# Shaping a nanobody against an HD/PDEase domain-containing protein

Target, an HD/PDEase domain-containing protein from the TACK group (possibly a single domain of it): MDPRLIEAINKIRDESLKEAVLDLVKEPSLNLSGALYEGLRVEDSPASLSRHHSYPGGLLEHILSTLRIALTLCDCVEEIYHGKVNRDLVIAGVILHDILKPLMYVARDDGGYKSSPLSERVDHLTLITSELVRRGLPLEIVHVVCAHHGDAGPISPKTLEALICHVADVADSTLNGKVLRAAKYLIKEVTGQPVEVIDSKTAFELVHLKAKEGWEGVREALTGSNLMEE

Starting nanobody (VHH): QLQLVESGGGLVQAGGSMRLSCAASGSSTSLASGWHRQAPGKQRELVAAITDYGTLYDDSVKGRFTISRDNTKNTVYLQMNSLKVEDTAVYYCARQDSARKDAKTYWGQGTQVTVSS

Predicted starting complex, target first:
Amino acid sequence: MDPRLIEAINKIRDESLKEAVLDLVKEPSLNLSGALYEGLRVEDSPASLSRHHSYPGGLLEHILSTLRIALTLCDCVEEIYHGKVNRDLVIAGVILHDILKPLMYVARDDGGYKSSPLSERVDHLTLITSELVRRGLPLEIVHVVCAHHGDAGPISPKTLEALICHVADVADSTLNGKVLRAAKYLIKEVTGQPVEVIDSKTAFELVHLKAKEGWEGVREALTGSNLMEE
Amino acid sequence: QLQLVESGGGLVQAGGSMRLSCAASGSSTSLASGWHRQAPGKQRELVAAITDYGTLYDDSVKGRFTISRDNTKNTVYLQMNSLKVEDTAVYYCARQDSARKDAKTYWGQGTQVTVSS
């Protein structure tokens, strides 16, 4: 298990909730009518097929980034708006809502991903919500997870914690998704060939490089001519 | 810490062929890999570079040398054909993990290639 994810879980003060989150994270599998479904490792999984975090390890990056945004929103609520927020529910909600996504994907030989057979019948939000109910978790956390898609989901956020998790998720997926799209556009324009998968570090660096050095900088990076400079 | 280990060098007759390999230890995405060489009394010069998106060759080796890499083995190769005496040098593999212009370049310790007439 990634140390950064363990550190995030350990910020949960409610020991019962922390244990429940830890149990789900360490074995993200599904037993359905006696059949065990296992997916990608959390560390190897994307967060979507193409829109955002669509690369190996994208799921974990999405969870960690969304969590940082969500906790900052908690600070704003408490310090600027003088509201109250249960941070345990926010941390658990961010981690749990996407934790079964590894079951939704299968790796392709070209480094990309495709939908798993399981995903043709159920979505990840339905699966995790059902699993939380089966495990007897409190209504408060079930709601935070169930409402995570906001107005586009089965129920709108009815608590401040659910709203915070939803807003943070949208912020991170939008940022990453637009950077990936821009980076893929840059590669296609320079090389003439579309790319299916690009890691976040390269994507963010190319976008920055384009802004700073223009098309020439992007071309030099993509052909390896930067190795000529010591 | 990232370490690069070259292999495949040695003595070869002019007109011959040789394949250099460079294995990297550690796990990370590599943007650019390449080969440099340094002949006696000369400055180190880029021979070839490769990314997932393209290759670059020095004019003196185009058509004779081919750079390739196997990302599953974290290894980069230099196939050298039609070797000339002037190709005699210490060959260094190099790697950058970033598109930034100020990215650190990681170097191997070098392997000697000697081309005899």

The site is mostly helical and lies near the target's C-terminal end. It includes nonpolar target residues such as I187, L209, L222 and L227, polar ones such as T202 and N226, and charged ones such as K201, E205 and E213.

All structures and binding outcomes described here are computational predictions, and none comes from an assay. Residues are numbered sequentially along each chain, without an antibody numbering scheme. Every replacement is in the binder, and each trial is compared with the reference, the best design up to that point.

## CDR1 and CDR3

The starting nanobody cannot be placed reliably on the target, so its contacts are unknown. What does L31→I + S98→N, spanning CDR1 and CDR3, do to it?

The pair is expected to hurt, and the start remains the reference. The variant's position is also uncertain, leaving no contacts to explain the result.

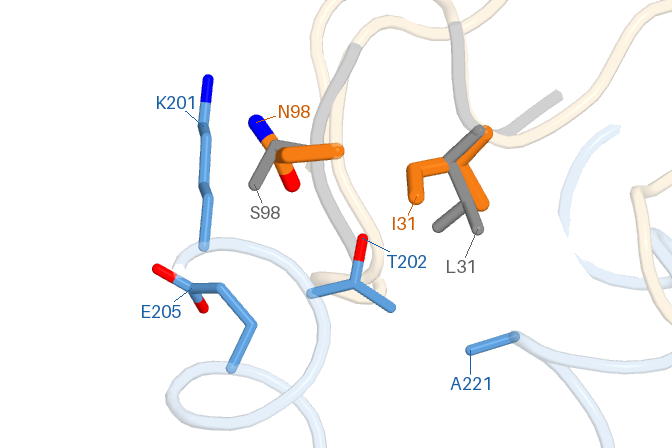
L31→I + S98→N, with old side chains in gray, new ones in orange, and target K201, T202, E205 and A221 in blue. Dashes in these pictures mark polar contacts in a single prediction; a bond that most other predictions lack is treated as absent in the text.

A99 is a small CDR3 residue with no known partner. How does A99→K, which adds length and positive charge, fare?

The variant is less likely to bind, by the model, and is set aside. Neither design has a dependable pose, so the cause is unclear.

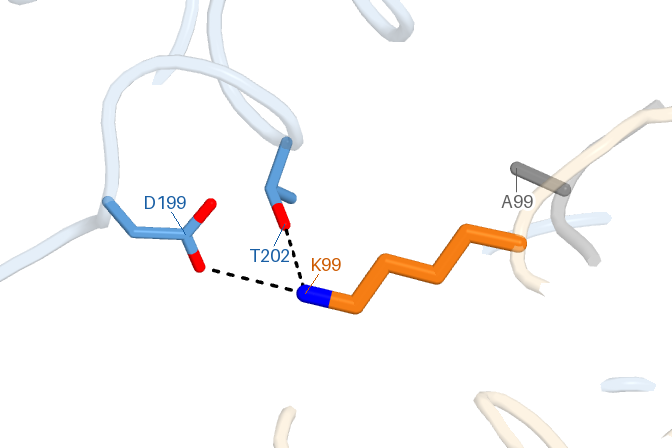
A99→K near target D199 and T202, with the old binder laid onto the new pose.

The next CDR3 residues, R100 and K101, also lack assigned contacts. What follows from R100→L + K101→R?

This combination is predicted to be beneficial and becomes the reference. A defined pose emerges, with L100 resting against target E205 and H208. R101 lies along target E213, forms salt bridges with E213 and E220, and hydrogen bonds to N226. Leucine plausibly suits the helix surface, while arginine's broad charged tip can span neighboring carboxylates, but the trial does not separate their contributions.

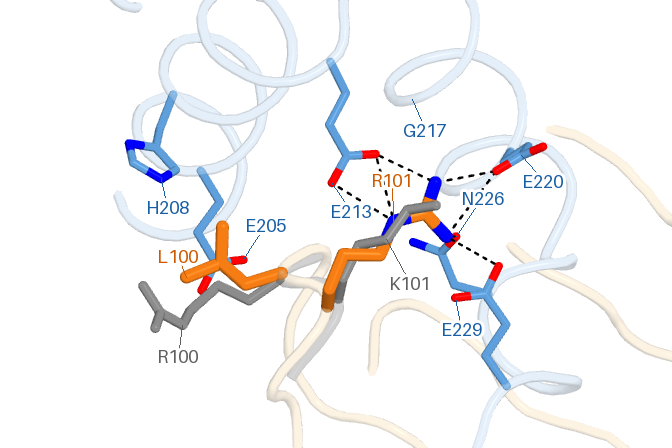
R100→L + K101→R among target E205, H208, E213, E220 and N226.

In this pose, L31 of CDR1 only grazes target T202 and A221. What is the effect of L31→F?

The design is expected to be a much stronger binder, and F31 is carried forward. The ring packs against both target residues, probably filling space that leucine leaves open. Elsewhere, R101 loses its packing against target E213 but keeps the salt bridge.

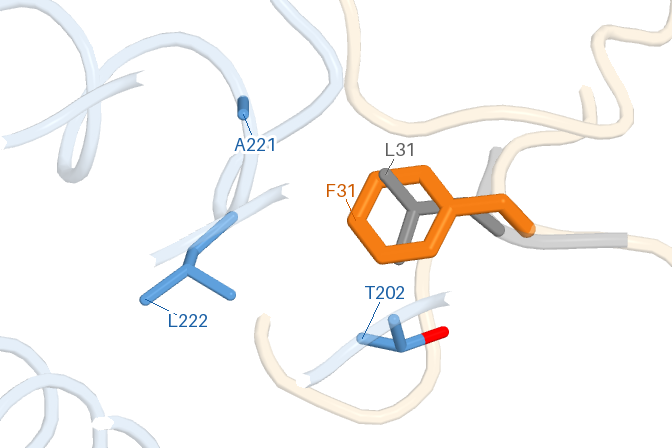
L31→F beside target T202, A221 and L222.

## CDR2 and the surface around target L222

Binder A49 sits against target G224, while Y53 lies on target I187, V195 and L222. How does the complex respond to A49→W + Y53→I?

The pair is predicted to destabilize it greatly and is dropped. The nanobody no longer has a reliable placement. Tryptophan may be too bulky so close to the target backbone, and isoleucine may cover the nonpolar patch less well than tyrosine. Either or both could be responsible.

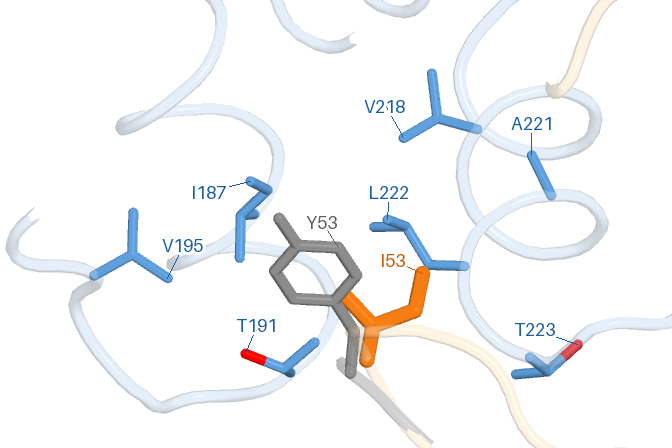
Y53→I near target I187, V195 and L222, with the variant laid onto the earlier pose.

Binder T51 packs against target L222 and hydrogen bonds to its backbone. What happens with T51→Q?

By the model, binding becomes far less likely, so T51 stays. No trustworthy pose remains. Glutamine can also form hydrogen bonds, but its longer side chain probably overshoots a backbone that threonine's hydroxyl meets at short range.

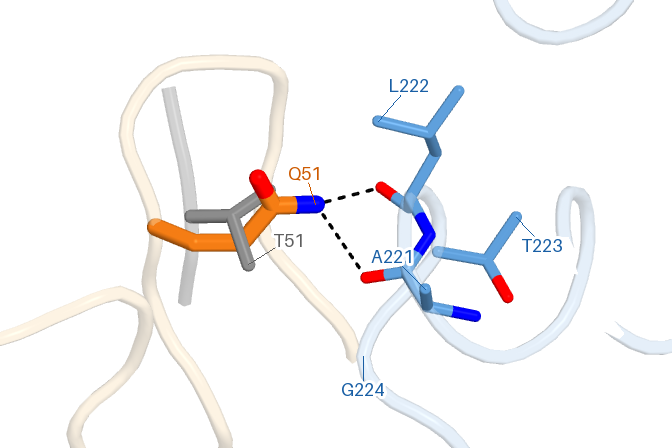
T51→Q next to target A221, L222, T223 and G224.

## CDR3 and the target helix around E205

Binder L100 now rests on target E205, H208 and L209. How does L100→H compare?

This replacement is predicted to be strongly deleterious and is not kept. Histidine still packs against target E205, but no longer against H208 or L209. A flat, polar ring seems a poor substitute for branched hydrocarbon on this part of the helix.

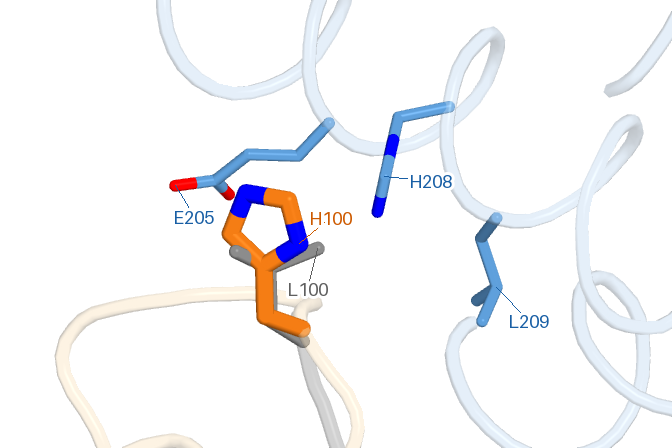
L100→H with target E205, H208 and L209.

Binder S98 hydrogen bonds to target E205. R101 now forms salt bridges with target E213, E220 and E229 and a hydrogen bond with N226. What comes of S98→R + R101→Q?

A far weaker binder is expected, and the reference stands. R98 packs against target E205 and makes a salt bridge with it, but Q101 merely brushes target L209, E213, E220 and N226. Binder Q96 loses its packing and A99 its backbone hydrogen bond with target N226, and L100 comes off target L209. The new charge pair apparently cannot make up for these losses.

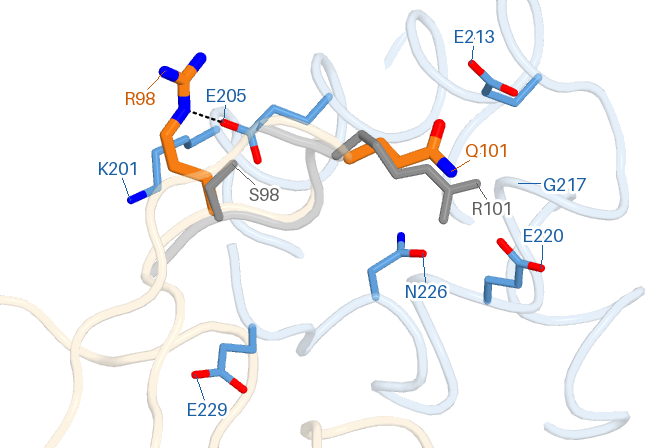
S98→R + R101→Q among target E205, E213, E220, N226 and E229.

## Along the target's C-terminal stretch

S33 in CDR1 and T105 in CDR3 each make only glancing contact with target L227. What does S33→K + T105→G do?

It is expected to hurt badly and is discarded. The pose becomes uncertain, and the light original contacts do not explain why. Crowding by lysine or extra loop flexibility from glycine are possibilities.

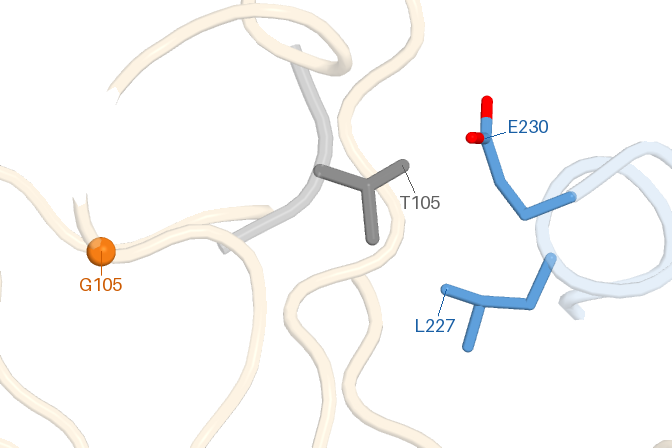
T105→G near target L227 and E230, with the variant laid onto the earlier pose.

With binder T51 bonded to the backbone of target L222 and T105 at the edge of target L227, how does T51→V + T105→M turn out?

The pair is predicted to destabilize the complex, so both threonines remain. The pose shifts, and V51 leaves target L222 to skim L227. Binder M105 and A32 pack against target M228, F31 trades target A221 for L222 and L227, and framework H36 loses its packing and hydrogen bond with target L227. Valine has threonine's shape without its hydroxyl, suggesting that this group helps position the nanobody, although methionine could also drive the shift.

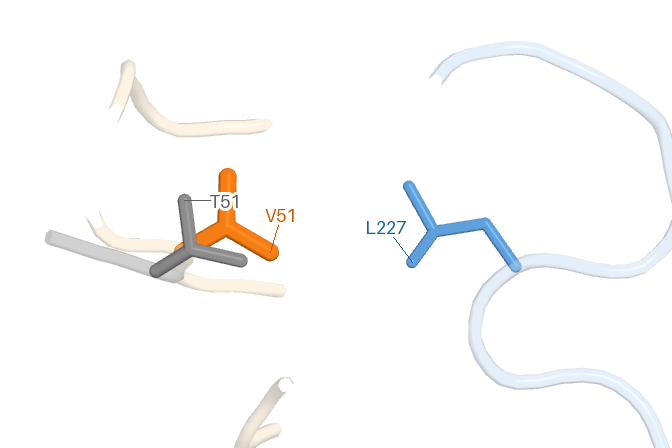
T51→V near target L227, with the old binder laid onto the new pose.

Binder R101 reaches target E213, E220, N226 and E229. What is the result of R101→S?

The variant is much less likely to bind, by the model, and arginine is retained. Serine hydrogen bonds to target E213, but the salt bridges are gone. Packing also disappears between binder T51 and target L222, and between binder W107 and target E230. A short, neutral side chain appears unable to engage the whole acidic cluster.

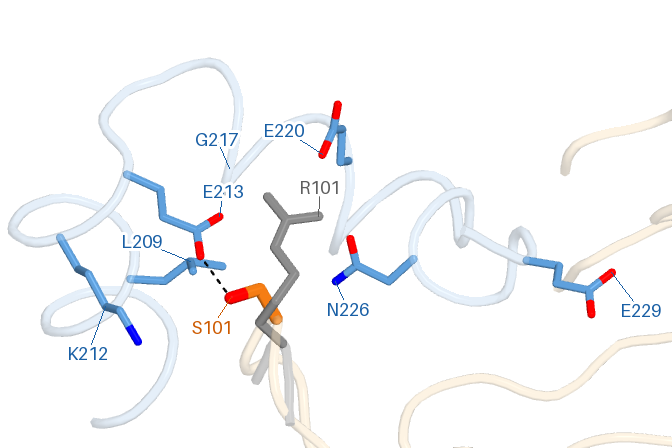
R101→S among target E213, E220, N226 and E229.

Glutamine is longer than serine and carries an amide. Facing the same target glutamates and N226, how does R101→Q fare alone?

It too is predicted to be highly deleterious, leaving the reference unchanged. This variant cannot be positioned with confidence. Together with the serine result, that points to a need for positive charge as well as reach. It also means that the earlier S98→R + R101→Q result cannot be blamed specifically on R98.

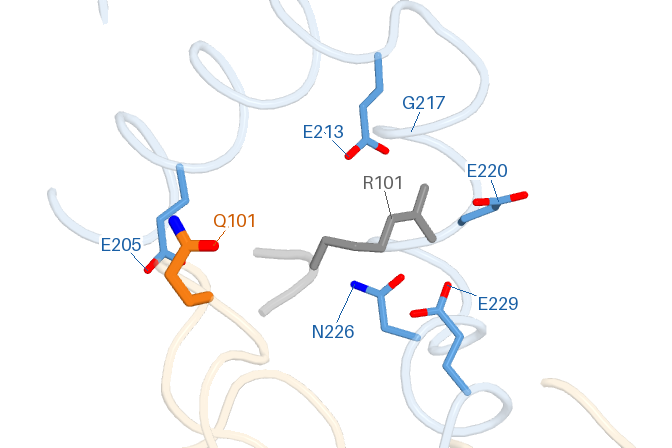
R101→Q near target E213, E220, N226 and E229, with the variant laid onto the earlier pose.

## The binder's loops around target A221 to M228

Binder Y53 covers target I187, V195 and L222, whereas T105 scarcely meets target L227. What does Y53→F + T105→D bring?

The design is expected to be a much weaker binder and is not carried forward. It has no dependable pose. Tyrosine's hydroxyl may matter in a way its contacts do not reveal, or aspartate may be repelled by the target's acidic C-terminal end. The trial cannot distinguish these explanations.

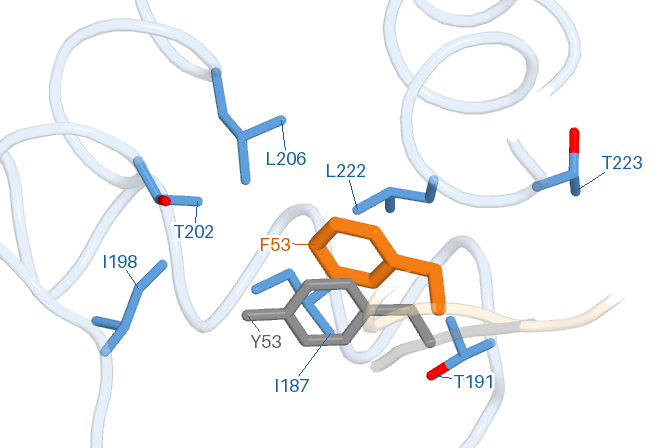
Y53→F near target I187, T191, I198 and L222, with the variant laid onto the earlier pose.

Binder F31 lies against target T202 and A221, and L56 of CDR2 against target S225 and M228. What is the effect of F31→Y + L56→F?

The pair is predicted to stabilize the complex and becomes the reference. Y31 keeps the ring's packing and adds a hydrogen bond to the backbone of target A221. F56 retains target S225 and M228, extends onto T223, and forms a backbone-to-backbone hydrogen bond with it. Binder G54 bonds in the same way to target L222, and framework L46 gains packing with target S225. Meanwhile, Q96 loses its packing and R101 its hydrogen bond with target N226. Closer backbone pairing probably outweighs those losses, though neither replacement can take the credit alone.

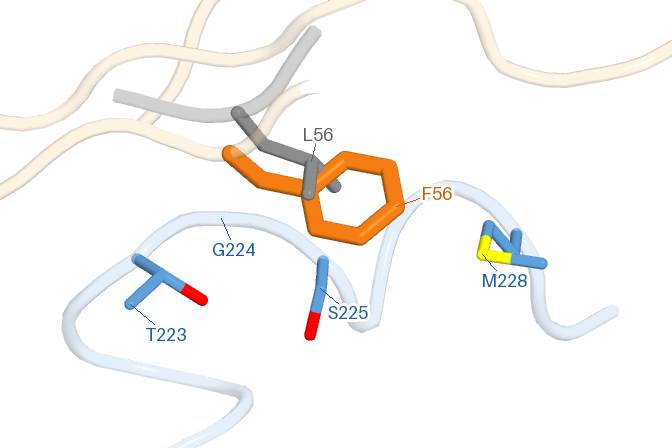
L56→F alongside target T223, G224, S225 and M228.

Binder Y31 packs against target T202 and A221 and bonds to the latter's backbone, while S98 hydrogen bonds to target E205. How does Y31→F + S98→R compare?

It is expected to hurt greatly, so Y31 and S98 stay. F31 preserves the packing but lacks the hydrogen bond. R98 again packs against target E205 and forms a salt bridge, and binder H36 gains contact with target M228. As in the other trial containing R98, the backbone of binder A99 loses its hydrogen bond to target N226. Arginine may therefore distort CDR3, although its effect is not isolated from that of removing the hydroxyl.

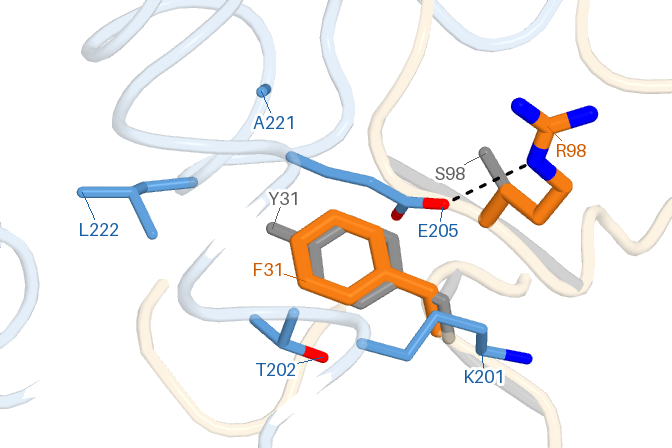
Y31→F + S98→R with target K201, T202, E205, A221 and L222.

## The whole interface

The best design overall carries L31→Y + L56→F + R100→L + K101→R. By the model, it is far more likely to bind than the start, and its interface is predicted with moderate confidence.

Final sequence: QLQLVESGGGLVQAGGSMRLSCAASGSSTSYASGWHRQAPGKQRELVAAITDYGTFYDDSVKGRFTISRDNTKNTVYLQMNSLKVEDTAVYYCARQDSALRDAKTYWGQGTQVTVSS

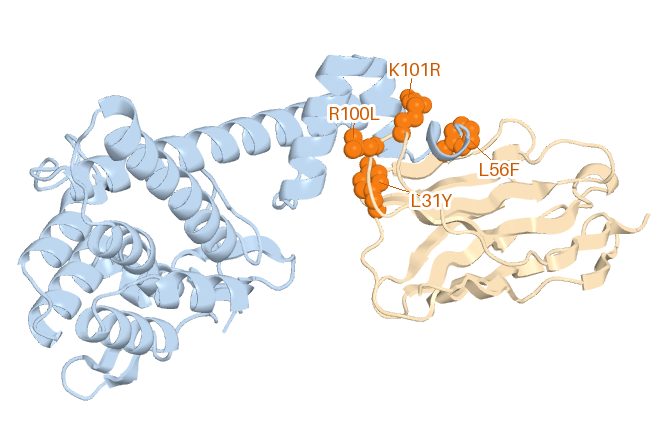
The final complex, with the target in pale blue, the binder in pale orange, and side chains that differ from the start as orange spheres.

In CDR3, the predictions favor a long, positively charged arginine at position 101, facing target E213, E220 and E229, and a nonpolar leucine at 100, against target E205 and L209. In CDR1, they favor an aromatic ring at 31 over target T202 and A221, where tyrosine can also bond to the backbone.

In CDR2, the preferred arrangement follows the target backbone closely. It has a short, hydroxyl-bearing threonine at 51 and, in combination with Y31, phenylalanine at 56. It also retains small A49 against target G224 and Y53 on the nonpolar patch of target I187, V195 and L222. Framework H36 and L46 add support around target L227.

The clearest things to avoid are neutral side chains at binder position 101, histidine at 100 and glutamine at 51. Paired trials also caution, less directly, against bulk at 33, 49 or 98 and against replacing Y53 or T105. Overall, the predictions favor keeping the acidic cluster engaged and the hydrogen bonds to the target backbone intact.